# Tuning a nanobody against an archaeal acylphosphatase

The target is an archaeal acylphosphatase, a small enzyme that hydrolyzes acyl phosphates.

Target sequence: MVSKKIIVSGRVQGVFYRRFVYNYAIKLGLKGYVKNLVNGDVEIVVQGETSKINELIKECRKGPNGAYVENIELSEFEEKVFASFEIRY

Starting nanobody: DVQLQASGGGSVQAGGSLRLSCVASQNISSMNGMGWYRQVPGSQRERVALIIGDRTFYAGSVEGRFTISRDNAKNSIYLQMNNLKPEDSAVYYCRAALGRLYWGQGTQVTVSS

Predicted starting complex, target first:
């Protein structure tokens, strides 16, 4: 079980990006959350199998229609265990 | 490695205008995106405007007042800021994305009533 923090930059707020991430995370059996940041980025904290996290990252680079992904930054996240995947506001 | 140099800040009365410039050390036509951000002390940087390819996007608080533009020949992006308000006062930064994020040094904008 691995935890990652993913910061997505670009035209990624107000385009259903959090819903897009949520749907894939559920499909992949991943836990954590997705939320909008004040600076316009989207933060994803995700926990699960490395291969499933890598699949999510691949989909995050594409994004839903209307999104334009500029950059994805990955870092480690090891503080706690999540029971579900949530959209945070 | 991309170096960015922002300029054009200054002091202006409410309702006034300023134009910010950001010059890149590399060809900006190859950037994944570029934009302007601003920061007041004690807060995170917030996105003001973004240009990705031929598309532009703005924060709601500046829409209709600010315009981002690009000049590929001069390796520059600009932010035309019209009808400035005191709440627009901040340090403004340009940012470019090319495999990673690169930040310019800030330029201070101060709007007084």
């Amino acid at each position: 079980m691995v935890s990652k923090k993913i910061i997505v930059s670009g035209r990624v707020q107000g385009v259903f990006y959090r819903r897009f991430v949520y749907n894939y995370a559920i499909k992949l059996g991943l836990k954590g959350y997705v939320k909008n940041l004040v600076n316009g980025d989207v933060e994803i904290v995700v926990q699960g199998e490395t291969s499933k996290i890598n699949e999510l990252i691949k989909e995050c680079r594409k994004g839903p229609n209307g999104a334009y992904v500029e950059n994805i930054e990955l870092s480690e996240f090891e503080e706690k265990v999540f029971a579900s995947f949530e959209i945070r506001y | 490695d991309v170096q960015l140099q922002a300029s054009g800040g200054g002091s202006v009365q409410a309702g006034g205008s300023l134009r910010l410039s950001c010059v890149a050390s590399q060809n900006i036509s190859s950037m994944n995106g570029m934009g302007w951000y601003r920061q007041v002390p004690g807060s995170q940087r917030e996105r003001v405007a973004l240009i990705i390819g031929d598309r532009t996007f703005y924060a709601g608080s500046v829409e209709g007042r600010f315009t981002i533009s690009r000049d590929n020949a001069k390796n520059s992006i600009y932010l035309q800021m019209n009808n400035l308000k005191p709440e627009d006062s901040a340090v403004y930064y340009c940012r470019a994305a090319l495999g990673r994020l690169y930040w310019g040094q800030g330029t201070q904008v101060t709007v007084s009533s």

The site combines strand residues of the target, including E70 and N71, with loops carrying G10, R11 and Y68. Numbering runs sequentially along each chain and follows no antibody scheme. All structures and binding outcomes here are computed, and none has been measured.

Every swap is in the nanobody, and each mutant is built on the running best, initially the starting design.

## 1. N32D and I52L

The nanobody's N32, in CDR1, grazes target E70, while I52 in CDR2 rests against target Y68. The mutant scores far below the running best, and the model cannot place it reliably. Aspartate might be repelled by E70, but leucine's different branching could also matter.

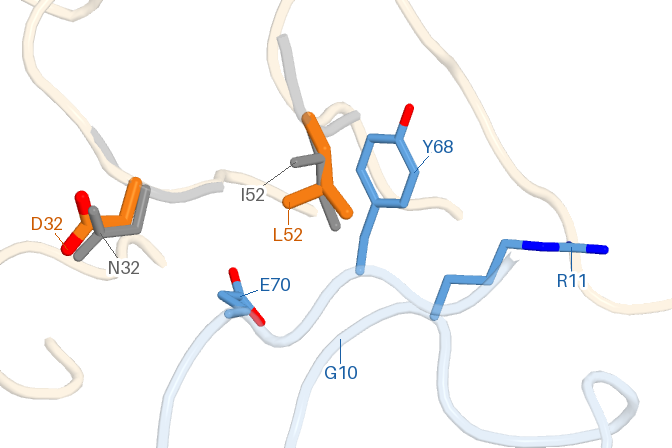
I52L and N32D near target G10, R11, Y68 and E70, with old side chains gray, new ones orange and target residues blue. In every panel, a dashed line is a polar contact in that particular model; the description keeps to bonds found in a majority of the models.

## 2. M34I

M34, in CDR1, only brushes target E70. This swap scores below the running best. Isoleucine keeps the same faint touch, so the contacts don't explain the drop.

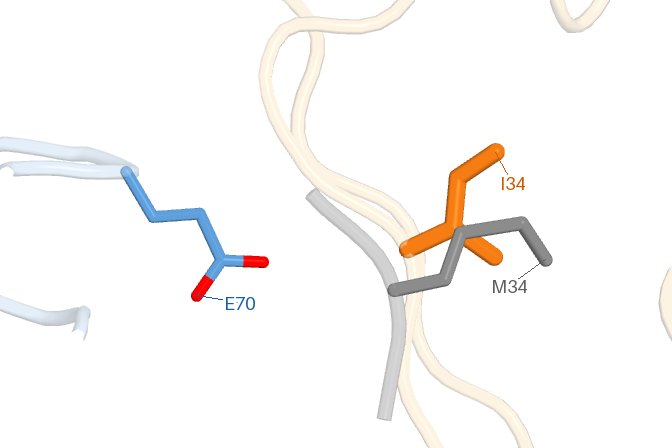
M34I beside target E70.

## 3. I52Y and R55W

Both CDR2 residues lie against target Y68, and R55 also hydrogen-bonds to it. The pair lands far below the running best, with no dependable pose. Two large rings may crowd each other here, though neither swap can be blamed alone.

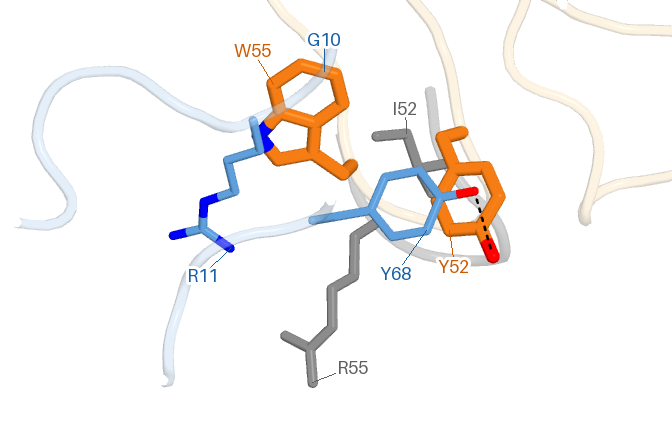
I52Y and R55W with target G10, R11 and Y68.

## 4. R95H

R95, in CDR3, forms a salt bridge with target E70. The mutant scores about level with the running best, which stays. Histidine hydrogen-bonds to E70, the nanobody's L50 and I52 move against that residue, and framework Y37 hydrogen-bonds to target D41. These gains may offset the lost salt bridge.

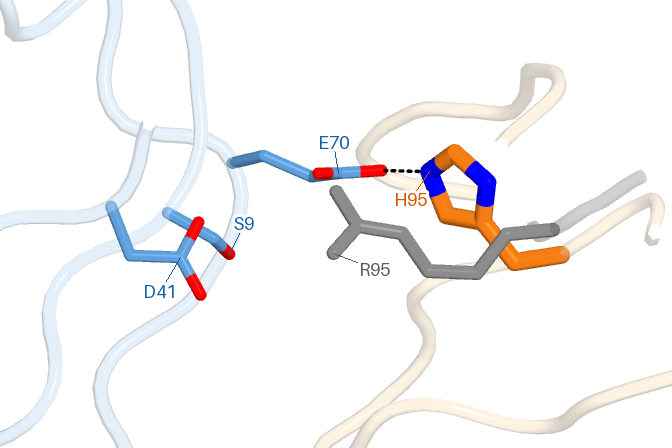
R95H with target S9, D41 and E70.

## 5. G33M and R55L

G33 in CDR1 has a slight touch on target E70, and R55 is hydrogen-bonded to target Y68. This mutant falls far below the running best and finds no convincing placement. Methionine needs room that glycine doesn't, and leucine's side chain cannot hydrogen-bond. Either could be costly.

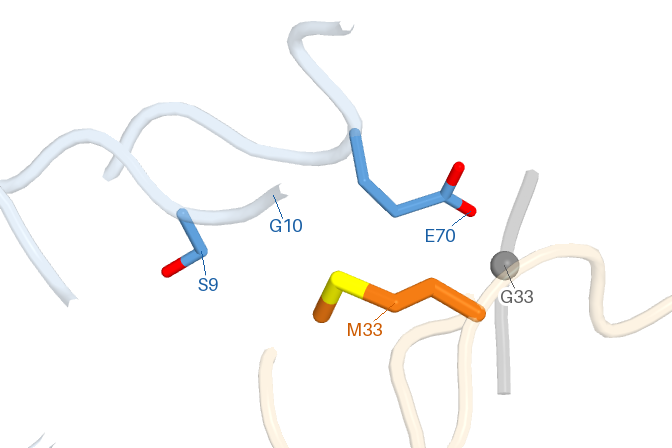
G33M near target S9, G10 and E70.

## 6. S29Y

S29, in CDR1, makes no lasting contact with the target. The score is essentially unchanged, and the swap is not kept. Tyrosine finds no partner either, suggesting that this position lies outside the interface.

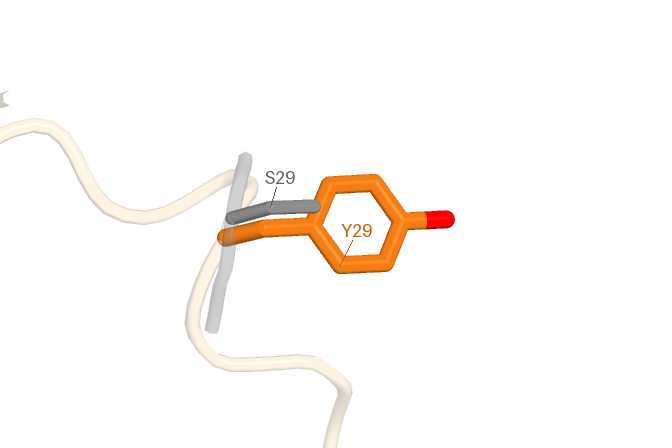
S29Y, with no target residue close enough to draw.

## 7. G33Y, L50V, F57W and G99Q

In CDR2, L50 contacts target G10, and F57 lies against R11 and Y68. The nanobody's G33 and G99 (CDR3) skim target E70 and N71, respectively. Together the swaps score far below the running best, leaving the pose uncertain. Replacing two glycines could crowd the interface or strain the loops, but no cause is isolated.

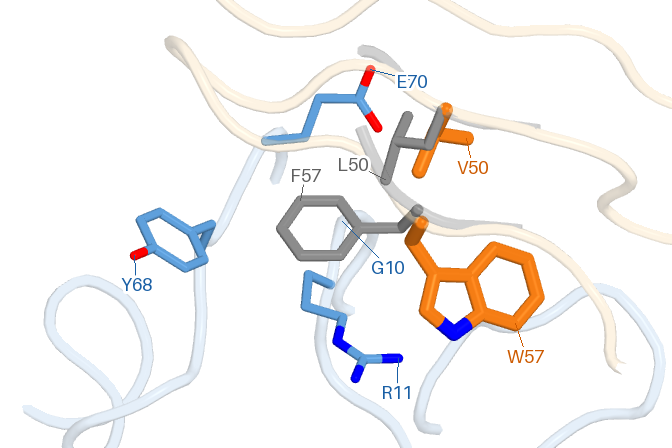
F57W and L50V, overlaid on the earlier design's pose, with target G10, R11, Y68 and E70.

## 8. R55Y and F57W

The nanobody's R55 and F57 share target Y68, and F57 also reaches R11. The result is far below the running best, without a trustworthy pose. Two bulkier rings may compete for the space around Y68.

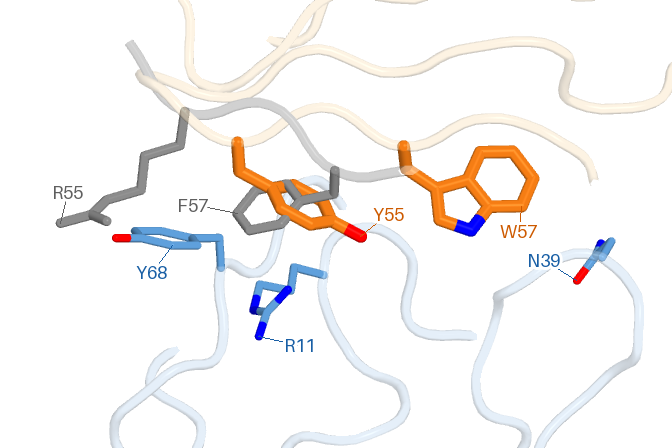
R55Y and F57W with target R11, N39 and Y68.

## 9. M31F, R55K, F57W and L98H

M31 (CDR1) and L98 (CDR3) have no steady partners, while R55 and F57 meet target Y68, and F57 also R11. This mutant scores above the running best and replaces it, carrying all four swaps forward.

K55 stays against Y68 without the hydrogen bond, W57 keeps phenylalanine's partners, and F31 and H98 remain unengaged. Elsewhere, the nanobody's L50 reaches target R11, and R95 gains a salt bridge with target D41. No single swap can take the credit, but W57 is evidently tolerable in this company.

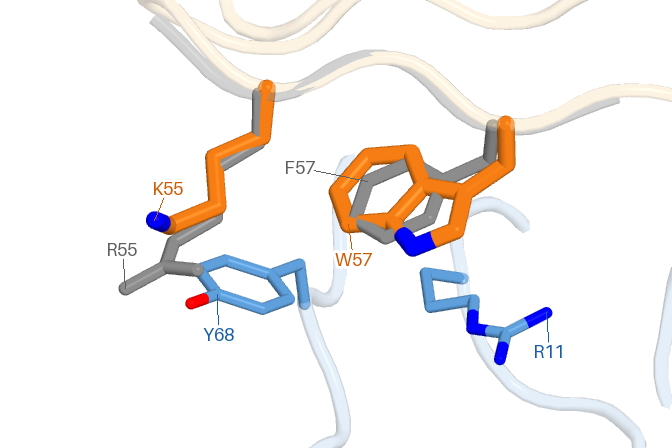
F57W and R55K with target R11 and Y68.

## 10. I52F, W57F, A97T and R100K

I52 touches target Y68, and W57 touches R11 and Y68. In CDR3, A97 sits against target E70, and R100 grazes N71. The combination scores far below the running best and cannot be docked with confidence. Branched threonine may fit poorly in alanine's space, though the other swaps cloud the picture.

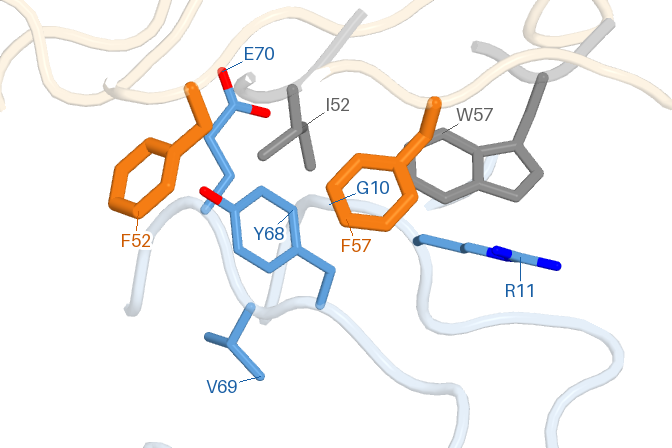
I52F and W57F with target G10, R11, Y68, V69 and E70.

## 11. L101F

L101, in CDR3, leans on target N71. The swap scores above the running best and is carried forward.

Phenylalanine spreads across target I7, S9, N71 and E73, and its backbone hydrogen-bonds to E73. The nanobody's N32 now hydrogen-bonds to N71, the M34 backbone bonds to E70, and I52 reaches E70, while L50 loses R11. The flat ring probably covers these neighboring strands better than leucine does, settling the surrounding loops too.

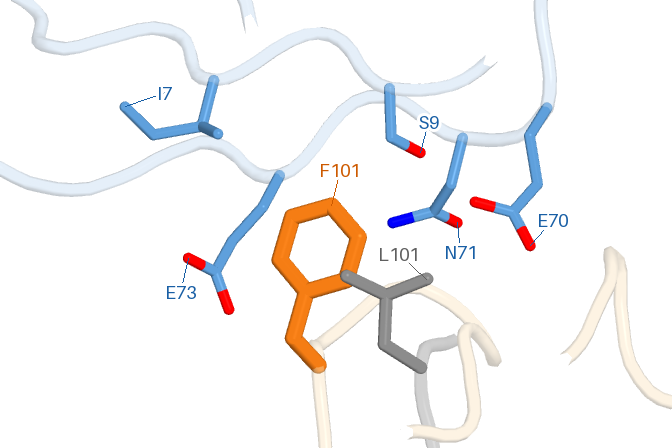
L101F with target I7, S9, E70, N71 and E73.

## 12. G33T, L50H, A97Y and F101L

G33 brushes target E70, L50 meets G10, A97 contacts E70 and N71, and F101 spans the strands from I7 to E73. The score drops far below the running best, and no reliable pose emerges. The mutant gives up the helpful phenylalanine and enlarges two small residues, so several causes are plausible.

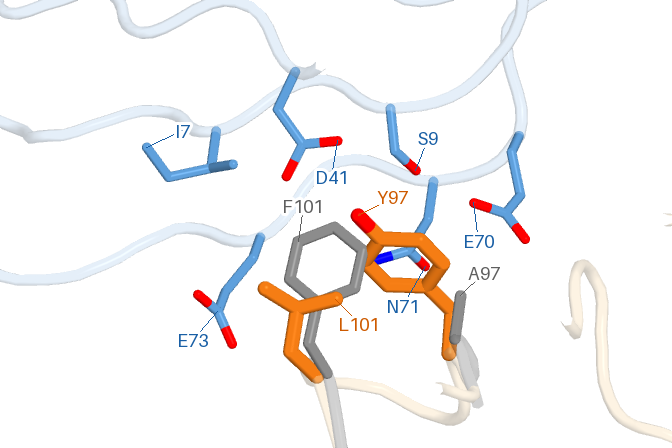
F101L and A97Y, overlaid on the earlier design's pose, with target I7, S9, D41, E70, N71 and E73.

## 13. G99L

In the running best, G99 makes a backbone hydrogen bond to target N71. With leucine, the design scores below it. The bond disappears, leaving only glancing contact with N71, I72 and E73. Glycine probably allows the close approach or backbone shape that the bond needs.

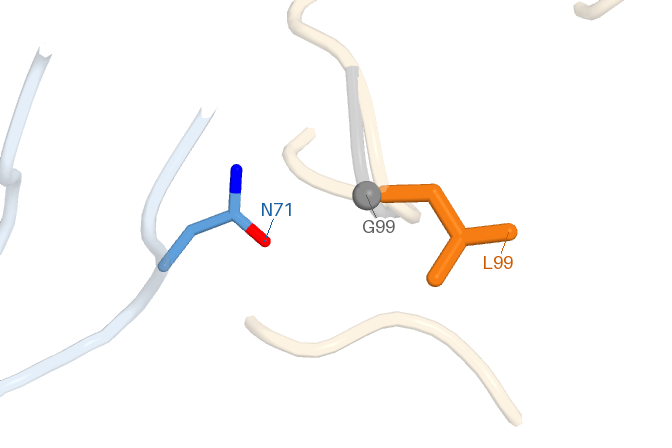
G99L beside target N71.

## 14. N32R, M34N, W57Y and F101K

N32 touches target E70 and hydrogen-bonds to N71, and the M34 backbone bonds to E70. W57 meets R11 and Y68, while F101 covers the strands. This set comes in far below the running best, its placement unresolved. Lysine is probably a poor substitute for the flat ring, though the other swaps disturb contact positions too.

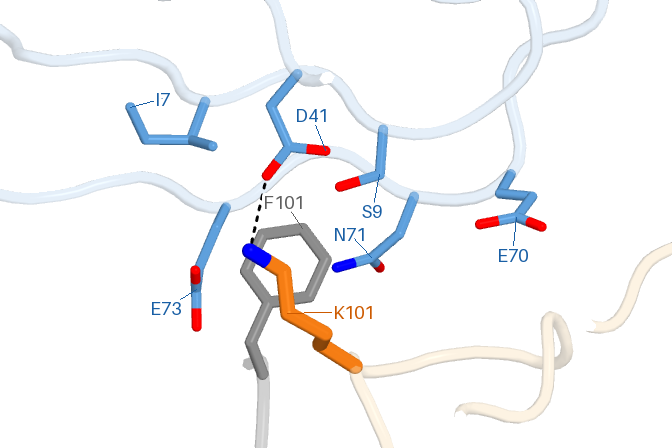
F101K with target I7, S9, D41, E70, N71 and E73.

## 15. I52W and R100K

I52 lies against target Y68 and E70, and R100 lightly touches N71 and E73. The mutant scores above the running best, and both swaps are kept.

W52 extends across target G10, R11, Y68 and E70 and hydrogen-bonds to the V69 backbone, while K100 stays peripheral. The nanobody's W57 loses R11 and Y68, and N32 shifts its packing from E70 to N71. Framework R47 gains target G40, and L50 gains E70.

Tryptophan is the likelier contributor, since it offers both a broad face and an NH donor, but it is not tested alone. Leucine, tyrosine and phenylalanine at 52 came with other swaps, so their poor showings settle little.

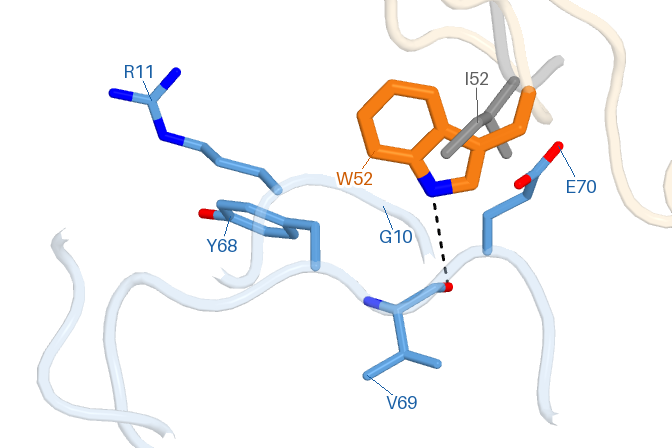
I52W with target G10, R11, Y68, V69 and E70.

## 16. A97L

A97 nestles against target E70 and N71. This single swap puts the design far below the running best, with no credible pose. The space likely fits little more than a methyl group, consistent with the earlier mutants carrying threonine or tyrosine here.

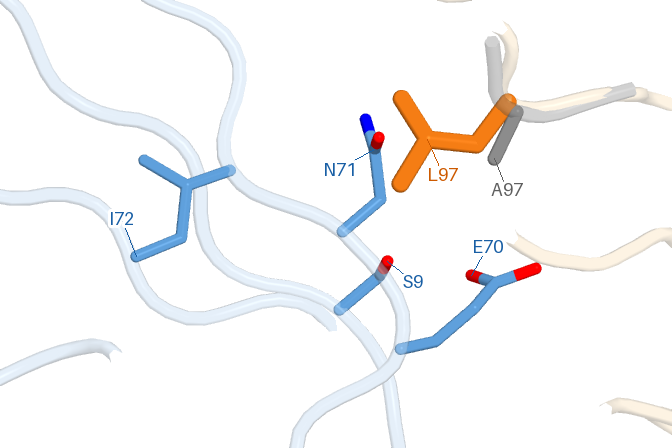
A97L, overlaid on the earlier design's pose, with target S9, E70, N71 and I72.

## 17. K55P and F101W

K55 rests on target Y68, and F101 on I7, S9, N71 and E73. The pair scores far below the running best, and the model settles on no clear arrangement. Proline may distort CDR2, or tryptophan may overfill phenylalanine's spot.

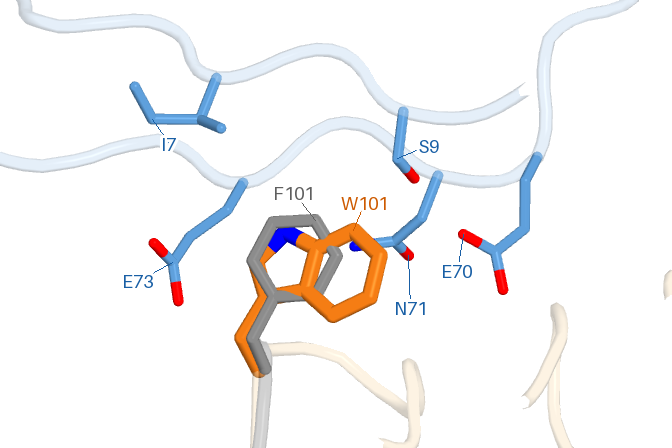
F101W, overlaid on the earlier design's pose, with target I7, S9, E70, N71 and E73.

## 18. N32H, L50R, R95H and F101K

N32 hydrogen-bonds to target N71, L50 contacts G10 and E70, R95 pairs with D41, and F101 covers the strands. The outcome is far below the running best, with the pose in doubt. R95H was neutral earlier, but here it accompanies the loss of two hydrophobic side chains, which may matter more.

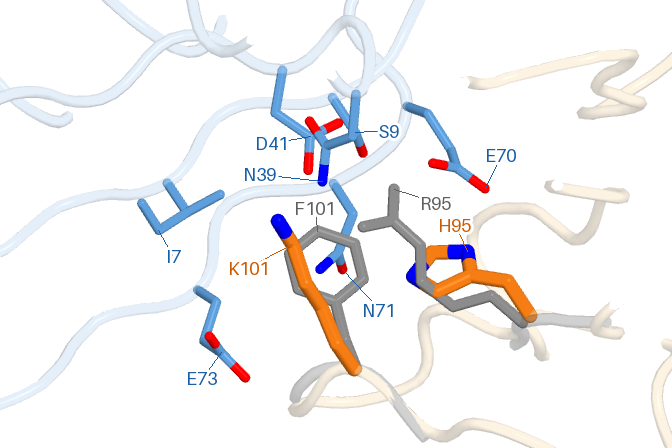
F101K and R95H, overlaid on the earlier design's pose, with target I7, S9, N39, D41, E70, N71 and E73.

## What the predictions favor

The best design overall is mutant 15, which carries M31F, I52W, R55K, F57W, L98H, R100K and L101F. It scores far above the start, and its interface is predicted with confidence.

Final nanobody: DVQLQASGGGSVQAGGSLRLSCVASQNISSFNGMGWYRQVPGSQRERVALIWGDKTWYAGSVEGRFTISRDNAKNSIYLQMNNLKPEDSAVYYCRAAHGKFYWGQGTQVTVSS

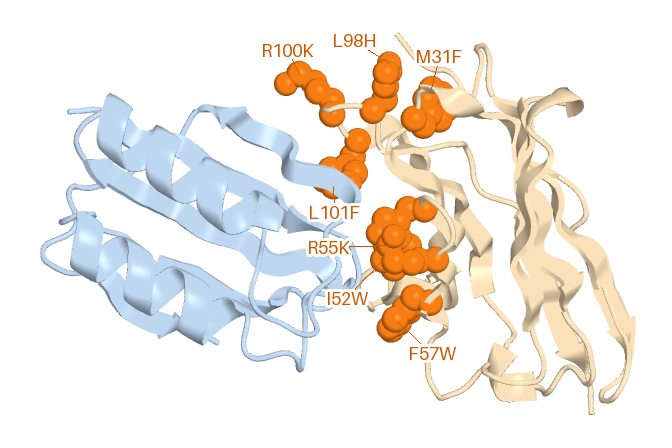
The final complex, with the target pale blue, the nanobody pale orange and side chains that differ from the start as orange spheres.

The predictions favor two aromatic anchors on the nanobody. Phenylalanine at 101, the only improvement isolated by a single swap, covers target I7, S9, N71 and E73. Tryptophan at 52 spans G10, R11, Y68 and E70 and bonds to the V69 backbone.

Along target E70 and N71, the models prefer a small alanine at 97, glycine at 99 for its backbone bond, and methionine over isoleucine at 34. The nanobody's N32 supplies a polar partner for N71, R95 a positive charge for D41, L50 a hydrophobic contact at G10, and K55 a flexible chain against Y68. Its framework helps too: R47 bonds to the G10 backbone, while Y37 and Q44 meet target N39 and V38.

The clearest thing to avoid is bulk at nanobody positions 97 and 99. Replacing G33, L50 or F101, or putting a ring or leucine at 55, also looks risky, though that evidence comes only from combined swaps.